# Fitting a minibinder to a metal-sensitive transcriptional regulator

The target was a metal-sensitive transcriptional regulator from Microbacteriaceae, possibly one domain of the full protein. The site was a largely helical surface, with a hydrophobic middle bordered by polar side chains and the C-terminal tail.

Target sequence: MNESTETETAPHQHGYISNKDGYRKRLRRIEGQARGLQGMVTDEKYCIDILTQISAMTNALQSVALGLLDDHLNHCVVDAAAAGGEEADLKMREASAAIARLVRS

The starting design, an 81-residue minibinder, met this surface with its first two helices and the loop between them.

Starting sequence: MSSADRRLVDFIDTNTPTLIDILETREYIPPYKLDFMLNLTKAMLRIMKKIYKKHDTKETRKLLKAVKKLLRLVKKKKRQQ

Structure prediction before any mutation:
Amino acid sequence: MNESTETETAPHQHGYISNKDGYRKRLRRIEGQARGLQGMVTDEKYCIDILTQISAMTNALQSVALGLLDDHLNHCVVDAAAAGGEEADLKMREASAAIARLVRS
Amino acid sequence: MSSADRRLVDFIDTNTPTLIDILETREYIPPYKLDFMLNLTKAMLRIMKKIYKKHDTKETRKLLKAVKKLLRLVKKKKRQQ
């Protein structure tokens, strides 16, 4: 499951709606940014303007990636540490590797 | 120290130098990365304070100081940018 809704204390549906729908909206906006870039190339826009838009799109994608990682860490890391075992050790190392990759990128 | 606490100490000890290195070597860090680093650092600090209260050792003292340094660096970077 790619859904990583944090448990709200309750109640109902708040977390899963806002997390999943929010990420889908942001990705849809990024899809639109890609279509805009296609148009800029077709229209032979100034190269530096195209590079600026590419940079904006890259930042938007990285923001989504870090949001997903933040949700994952809030959901998994403390629970894995408490649960123990070899799988918990692997999850802790995987989380550290993901953090390093995304902040260094 | 419990196994859970050991795993959390090792996690914090792995990530703290990584984040400090980025903050000390990169001229610019995008705001969304700084926000992520700030949130992670605050979580690590809360955990480390609890562990330090249970286990006041040279290891936990040193790591707590490192996480506090990390927090100062993140906040400083956010102000300067």

All structures and binding effects here were computed, not observed in experiments. Each mutant was made from the working design, the best so far, and compared with it. Mutations always refer to the binder.

## Helix 2 and the target's tail

The first mutant combined Tyr32→Thr and Lys33→Tyr in helix 2. Tyr32 had hydrogen-bonded to target Asn59 and Gln62 and rested against Ser63 and Leu66. Lys33 had lain across target Leu66 and Val103, bonding to the backbone of Leu102, Val103 and Ser105. Relative to the working design, the pair made a much poorer predicted binder. Thr32 only grazed the target, and Tyr33 lost the backbone bonds, though it bonded to target Ser105. Losses at either position could have been responsible.

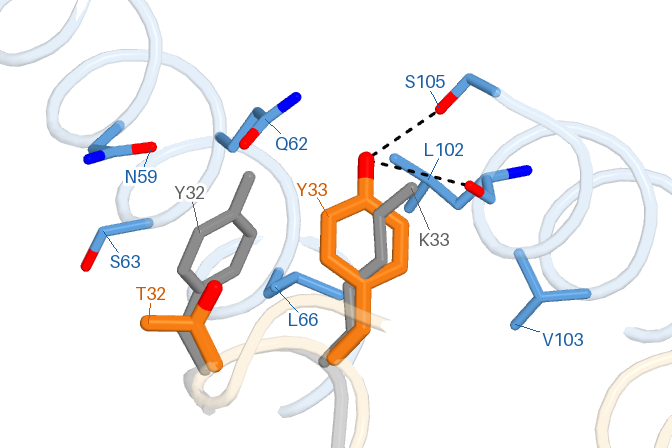
Lys33→Tyr and Tyr32→Thr near target Asn59, Gln62, Leu66 and Val103, with old side chains gray, new ones orange and target residues blue. Throughout, dashed lines are the polar contacts of just the one model drawn; a bond that most other predictions lack is treated as absent in the text.

Next came Ile22→Val, Ala43→Gly and Lys62→Glu. Ile22, in helix 1, had leaned on target Arg104; the others, in helices 2 and 3, had no lasting contact. The mutations had a neutral influence on predicted binding. Val22 settled against target Val103 instead, suggesting that this spot tolerated a smaller hydrophobic group.

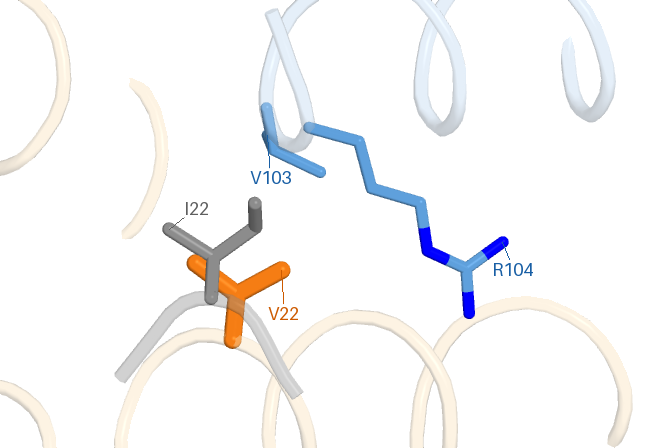
Ile22→Val beside target Val103 and Arg104.

The binder was then altered by Ala4→Thr, where helix 1 brushed target Ala81 and Ala82, and Lys33→Arg, at the lysine holding the tail. Its modelled grip loosened. Thr4 sat more snugly, but Arg33 lost the backbone bonds to target Leu102 and Val103 while still bonding to Ser105. Positive charge alone may not have reproduced the fit of lysine's compact amino group.

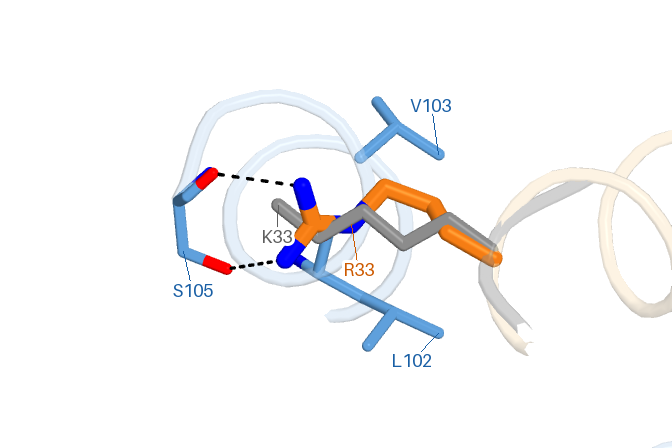
Lys33→Arg with target Leu102, Val103 and Ser105, the old binder laid onto the new pose.

Tyr32→Gly and Lys33→Gln revisited the residues facing target Gln62 and the tail. The result was a poorer predicted binder. Gly32 had no side chain for hydrogen bonding, and Gln33 kept its backbone bond only to target Leu102. A neutral amide probably suited the tail's oxygen atoms less well, although glycine can also destabilize a helix.

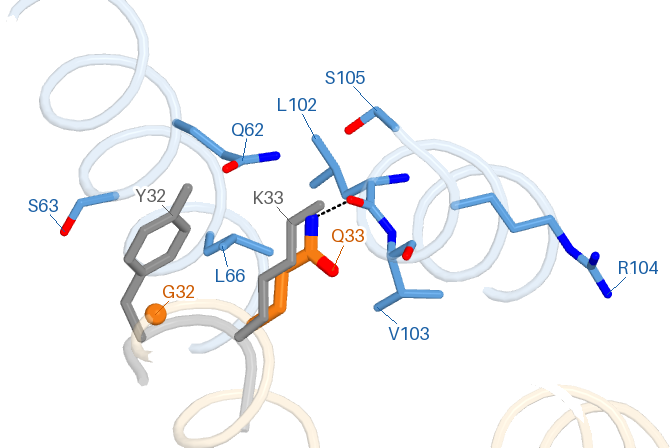
Lys33→Gln and Tyr32→Gly near target Gln62, Leu66, Leu102 and Val103.

## Around the hydrophobic middle

Leu19→Met, Arg26→Ala and Met37→Lys came together. Leu19 had rested on target Val103, Met37 had skimmed it, and the loop's Arg26 had bonded to the backbone of target Arg104. The combination strongly disfavored predicted binding. No reliable bound arrangement emerged, so the cause was unclear; removing a backbone bond and placing charge near a hydrophobic patch were both plausible costs.

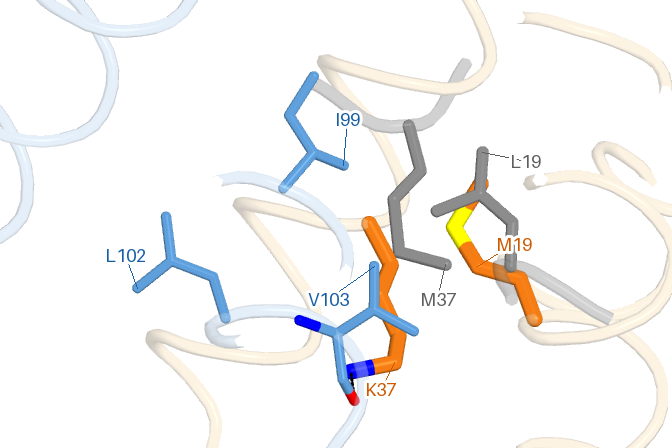
Met37→Lys and Leu19→Met near target Ile99, Leu102 and Val103.

Another mutant carried Ala4→Pro, Arg7→Trp and Phe36→Asn. Near Ala4's light contacts, Arg7 had bonded to the backbone of target Ala81 and formed a salt bridge with Asp89. Phe36 had nestled among target Leu66, Leu69, Asp70, Leu73, Ile99 and Val103. The predicted grip loosened greatly, and the binder could not be placed with confidence. A small polar residue seemed ill suited to Phe36's greasy surroundings, but the helix 1 changes may also have hurt.

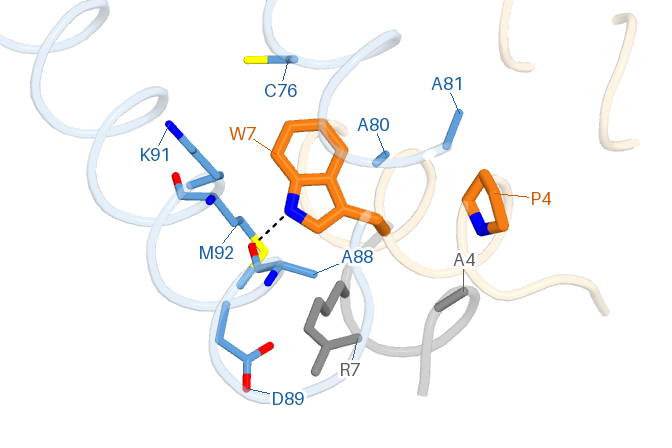
Arg7→Trp and Ala4→Pro near target Ala81, Asp89 and Met92.

Leu19→Glu and Leu40→Met replaced leucines touching target Val103 and Ile99, respectively. This made a far poorer predicted binder. Met40 additionally reached target Leu73, but Glu19 left Val103, and binder Asn15 and Thr18 lost their packing against the target. A carboxylate beside a nonpolar surface was a likely liability.

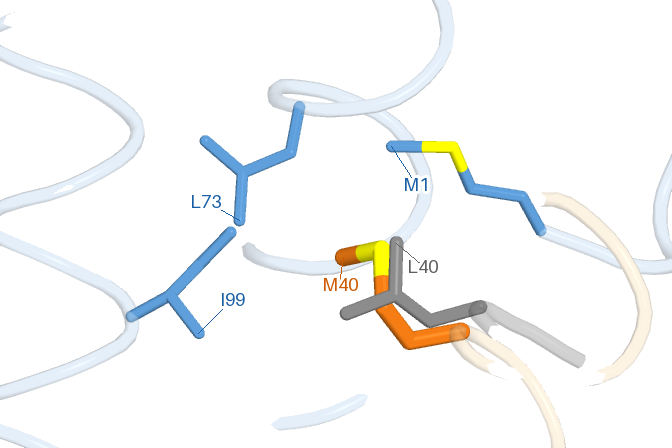
Leu40→Met with target Met1, Leu73 and Ile99.

Tyr32→Leu and Leu40→Asp changed the hydrogen-bonding tyrosine and the leucine against target Ile99. Together they disfavored predicted binding. Leu32 touched target Gln62 and Leu66 without hydrogen bonds, while Asp40 sat close to target Asp70, where like charges would be expected to repel.

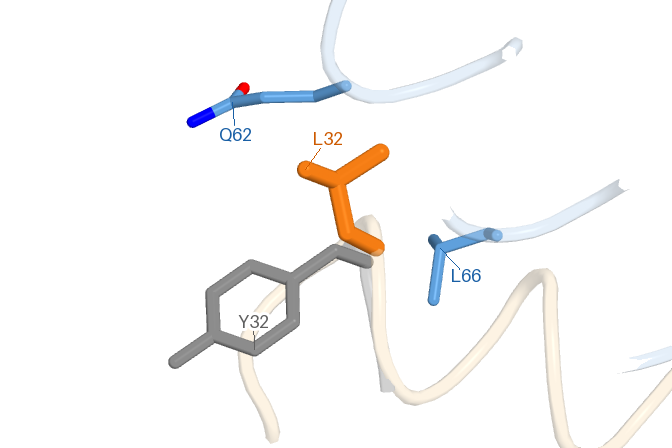
Tyr32→Leu with target Gln62 and Leu66, the old binder laid onto the new pose.

## The polar edge and the binder's loop

The binder was next altered by Thr14→Ile and Tyr32→Asn. Thr14 had grazed target Ser96, while Tyr32 had spanned the edge from target Asn59 to Leu66. The predicted grip tightened greatly, and this became the working design. Asn32 hydrogen-bonded to target Ser63 and kept contact with Leu66, and binder Arg26 gained a bond to the backbone of target Val103, which Lys33 relinquished. A short amide may have suited this edge better than a bulky ring. Ile14 still hardly met the target, but its share of the gain was not isolated.

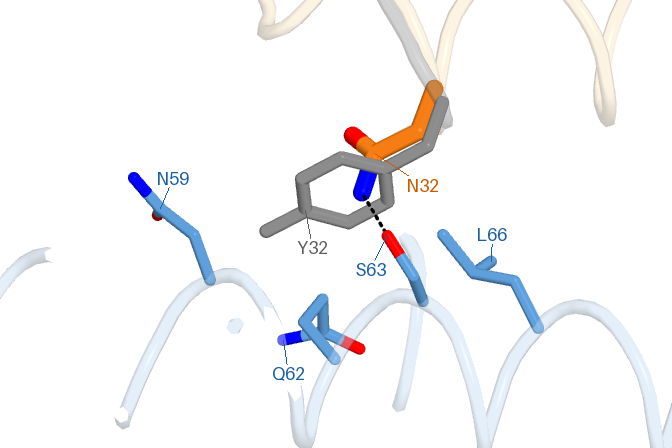
Tyr32→Asn among target Asn59, Gln62, Ser63 and Leu66.

Pro17→Ala, Ile22→Val and Pro30→Gln followed. Neither proline, in helix 1 and the loop, had steadily touched the target; Ile22 had contacted target Arg104. The mutant was predicted to be an equivalent binder and was set aside. Gln30 bonded to target Asn59 and Gln62, but Val22 made only faint contact and Asn32 lost its bond to target Ser63. Gains and losses may have cancelled.

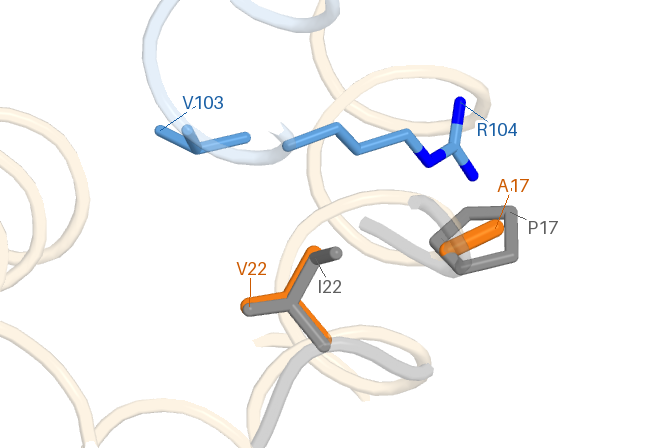
Ile22→Val and Pro17→Ala, with target Val103 and Arg104.

Pro17→Ala and Pro30→Gln, again replacing prolines without steady contacts, were then combined with Ala43→Gly, whose alanine now touched target Met1. This set favored predicted binding and became the working design. Gln30 again bonded to target Asn59 and Gln62, and this time Asn32 kept its bond. Glutamine's amide, able to donate and accept hydrogen bonds, plausibly helped. Ala17 and Gly43 made no lasting contact, although alanine generally suits a helix better than proline.

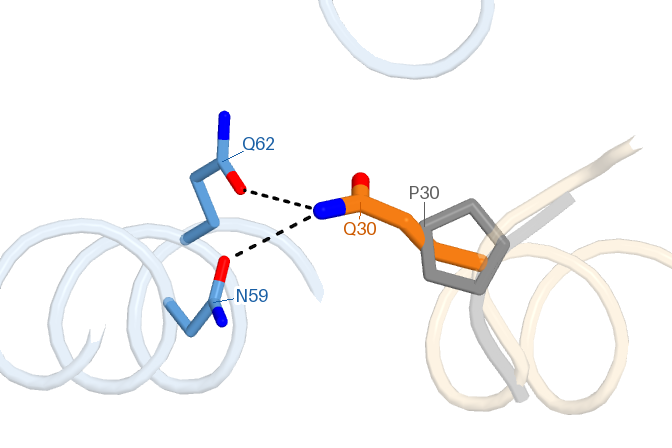
Pro30→Gln with target Asn59 and Gln62.

## Along both binding helices

Asn15→Ile and Ile22→Phe changed helix 1, where Asn15 had bonded to target Ser96 and Ile22 now lay against Val103 and Arg104. The modelled grip loosened. Ile15 touched target Ser96 and Ile99 but could not supply the hydrogen bond. Phe22 kept the same partners, yet nearby Arg26 lost its backbone bonds, perhaps through crowding.

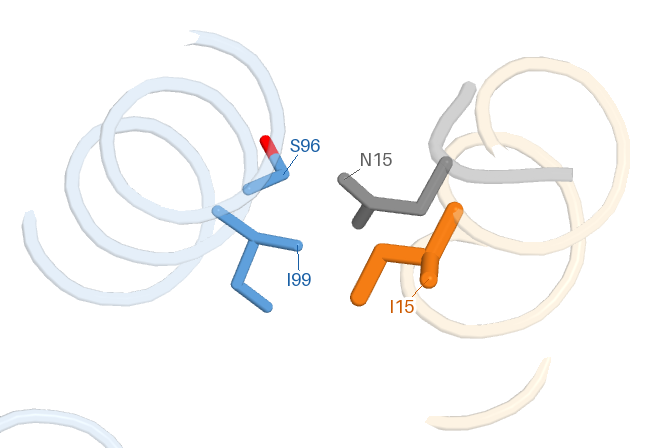
Asn15→Ile with target Ser96 and Ile99.

Ile22→Glu and Phe36→Met altered the contact with target Val103 and Arg104 and the ring in the hydrophobic middle. They made a much poorer predicted binder. Glu22 formed no salt bridge with target Arg104, and Met36 merely brushed Leu66 and Val103. A flexible chain apparently could not cover what the broad ring had.

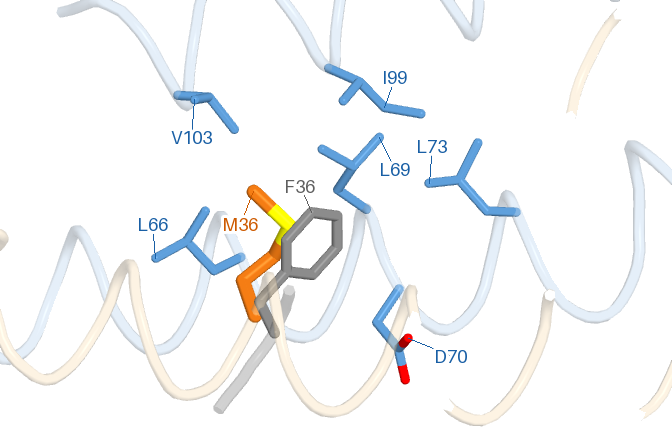
Phe36→Met near target Leu66, Leu69, Leu73, Ile99 and Val103.

Arg26→Lys, Asn32→Gly and Phe36→Leu changed the residues holding the target's backbone at Val103 and Arg104, its Ser63, and its hydrophobic middle. They strongly disfavored predicted binding. Lys26 bonded only to target Arg104, Gly32 lost the Ser63 bond, and Leu36 reached just Leu66 and Asp70. Each replacement did less, so all may have contributed.

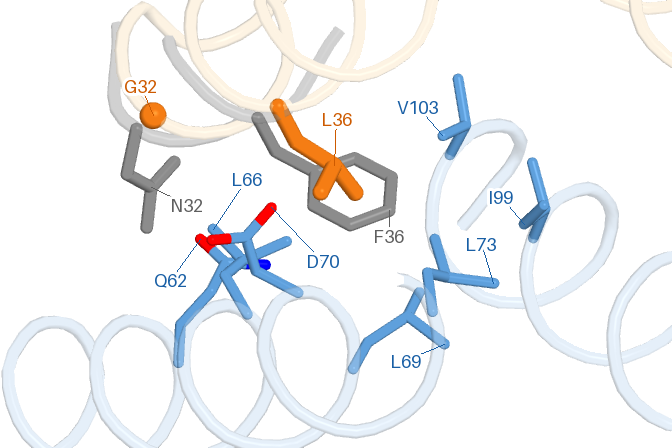
Phe36→Leu and Asn32→Gly near target Gln62, Leu66, Asp70 and Ile99.

Ile14→Met and Met37→Ala replaced light contacts with target Ser96 and Val103, alongside Ile22→Phe over Val103 and Arg104. The predicted grip stayed about as it was. Phe22 kept target Val103, Ala37 lost touch, and binder Leu19 and Arg26 shed contacts. Why those losses cost so little was unexplained, but this hinted that Asn15→Ile had mattered in the earlier Phe22 mutant.

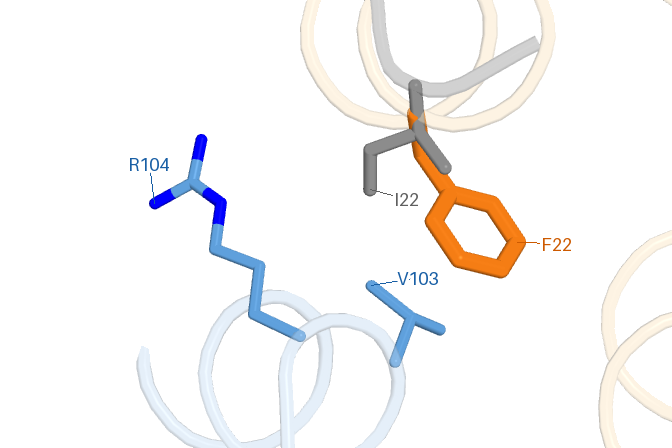
Ile22→Phe beside target Val103 and Arg104.

Ala4→Ile, Ile22→Tyr and Lys33→Ser changed the residues skimming target Ala81, resting on Arg104, and bonding to the backbone of Leu102 and Ser105. The outcome was a far poorer predicted binder. Ile4 made closer contact and Tyr22 bonded to the backbone of target Val103, but Arg26 lost its hold and Ser33 bonded to target Gln62 instead of the tail. Releasing both positively charged anchors probably outweighed the gains.

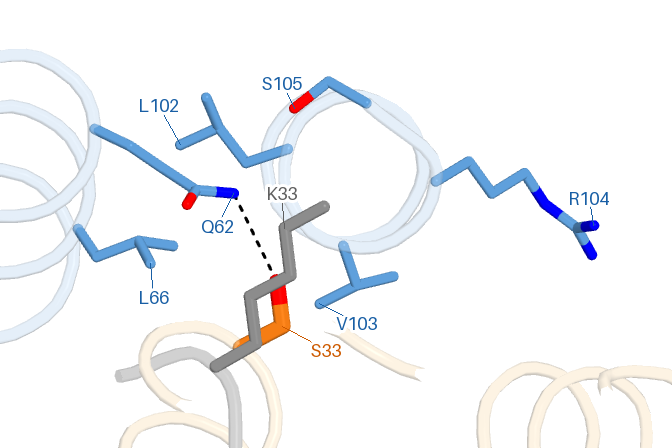
Lys33→Ser near target Gln62, Leu102, Val103 and Ser105.

Asn15→Ser and Leu40→Met replaced the partner of target Ser96 and the leucine on Ile99. The pair disfavored predicted binding. Ser15 lost the hydrogen bond, perhaps being too short, and binder Lys33 let go of target Leu102. Met40 again reached target Leu73, and again the extra contact did not rescue the mutant.

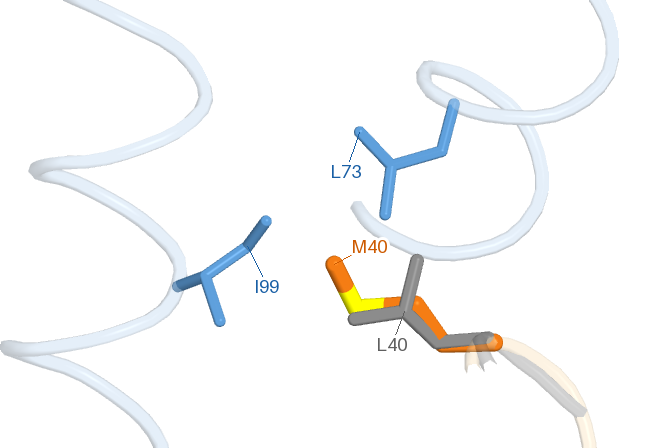
Leu40→Met with target Leu73 and Ile99.

Arg7→Lys, Ile22→Tyr and Phe36→Lys altered the contacts with target Ala81, with Val103 and Arg104, and with the hydrophobic middle. The predicted grip loosened sharply, leaving no dependable model of the complex. Burying a charge among the target's leucines was a likely cause, though not an isolated one.

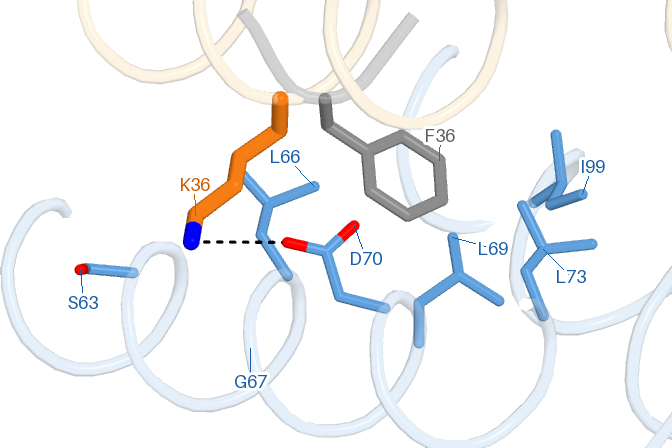
Phe36→Lys near target Leu66, Leu69, Asp70, Leu73 and Ile99.

## What this target wants from a binder

The best design carried Thr14→Ile, Pro17→Ala, Pro30→Gln, Tyr32→Asn and Ala43→Gly. It was predicted to bind far better than the start, with a confidently modelled interface.

Final sequence: MSSADRRLVDFIDINTATLIDILETREYIQPNKLDFMLNLTKGMLRIMKKIYKKHDTKETRKLLKAVKKLLRLVKKKKRQQ

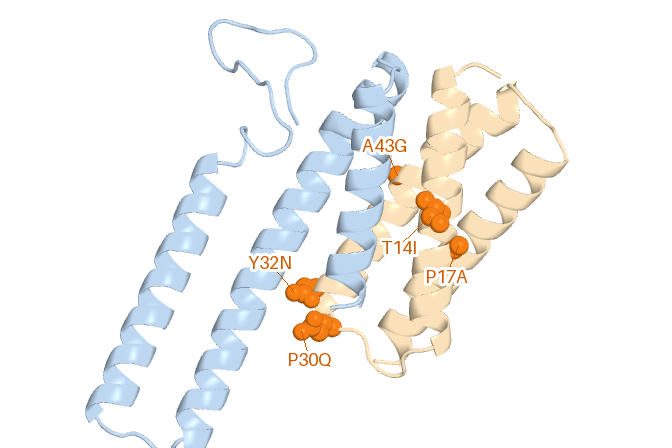
The final complex, with the target pale blue, the binder pale orange and side chains that differ from the start as orange spheres.

Since mutations always came in groups, the lessons for single positions remained inferences. The predictions favored an aromatic ring in the hydrophobic middle: every mutant replacing binder Phe36 fared much worse. Leucines at binder positions 19 and 40 covered target Val103 and Ile99. Binder Phe11, against target Val77, Met92, Ala95 and Ile99, extended this surface but was never varied.

Around that core, the predictions favored amides of suitable reach: binder Asn15 for target Ser96, Asn32 for Ser63, and Gln30 for Asn59 and Gln62. They also favored keeping binder Arg26 and Lys33 on the backbone of the target's tail, and Arg7 on that of Ala81. Binder position 22 tolerated valine or phenylalanine in some combinations.

The computed results argued against charges in the hydrophobic middle, an acid near target Asp70, and extra packing bought at the expense of the hydrogen bonds around the rim.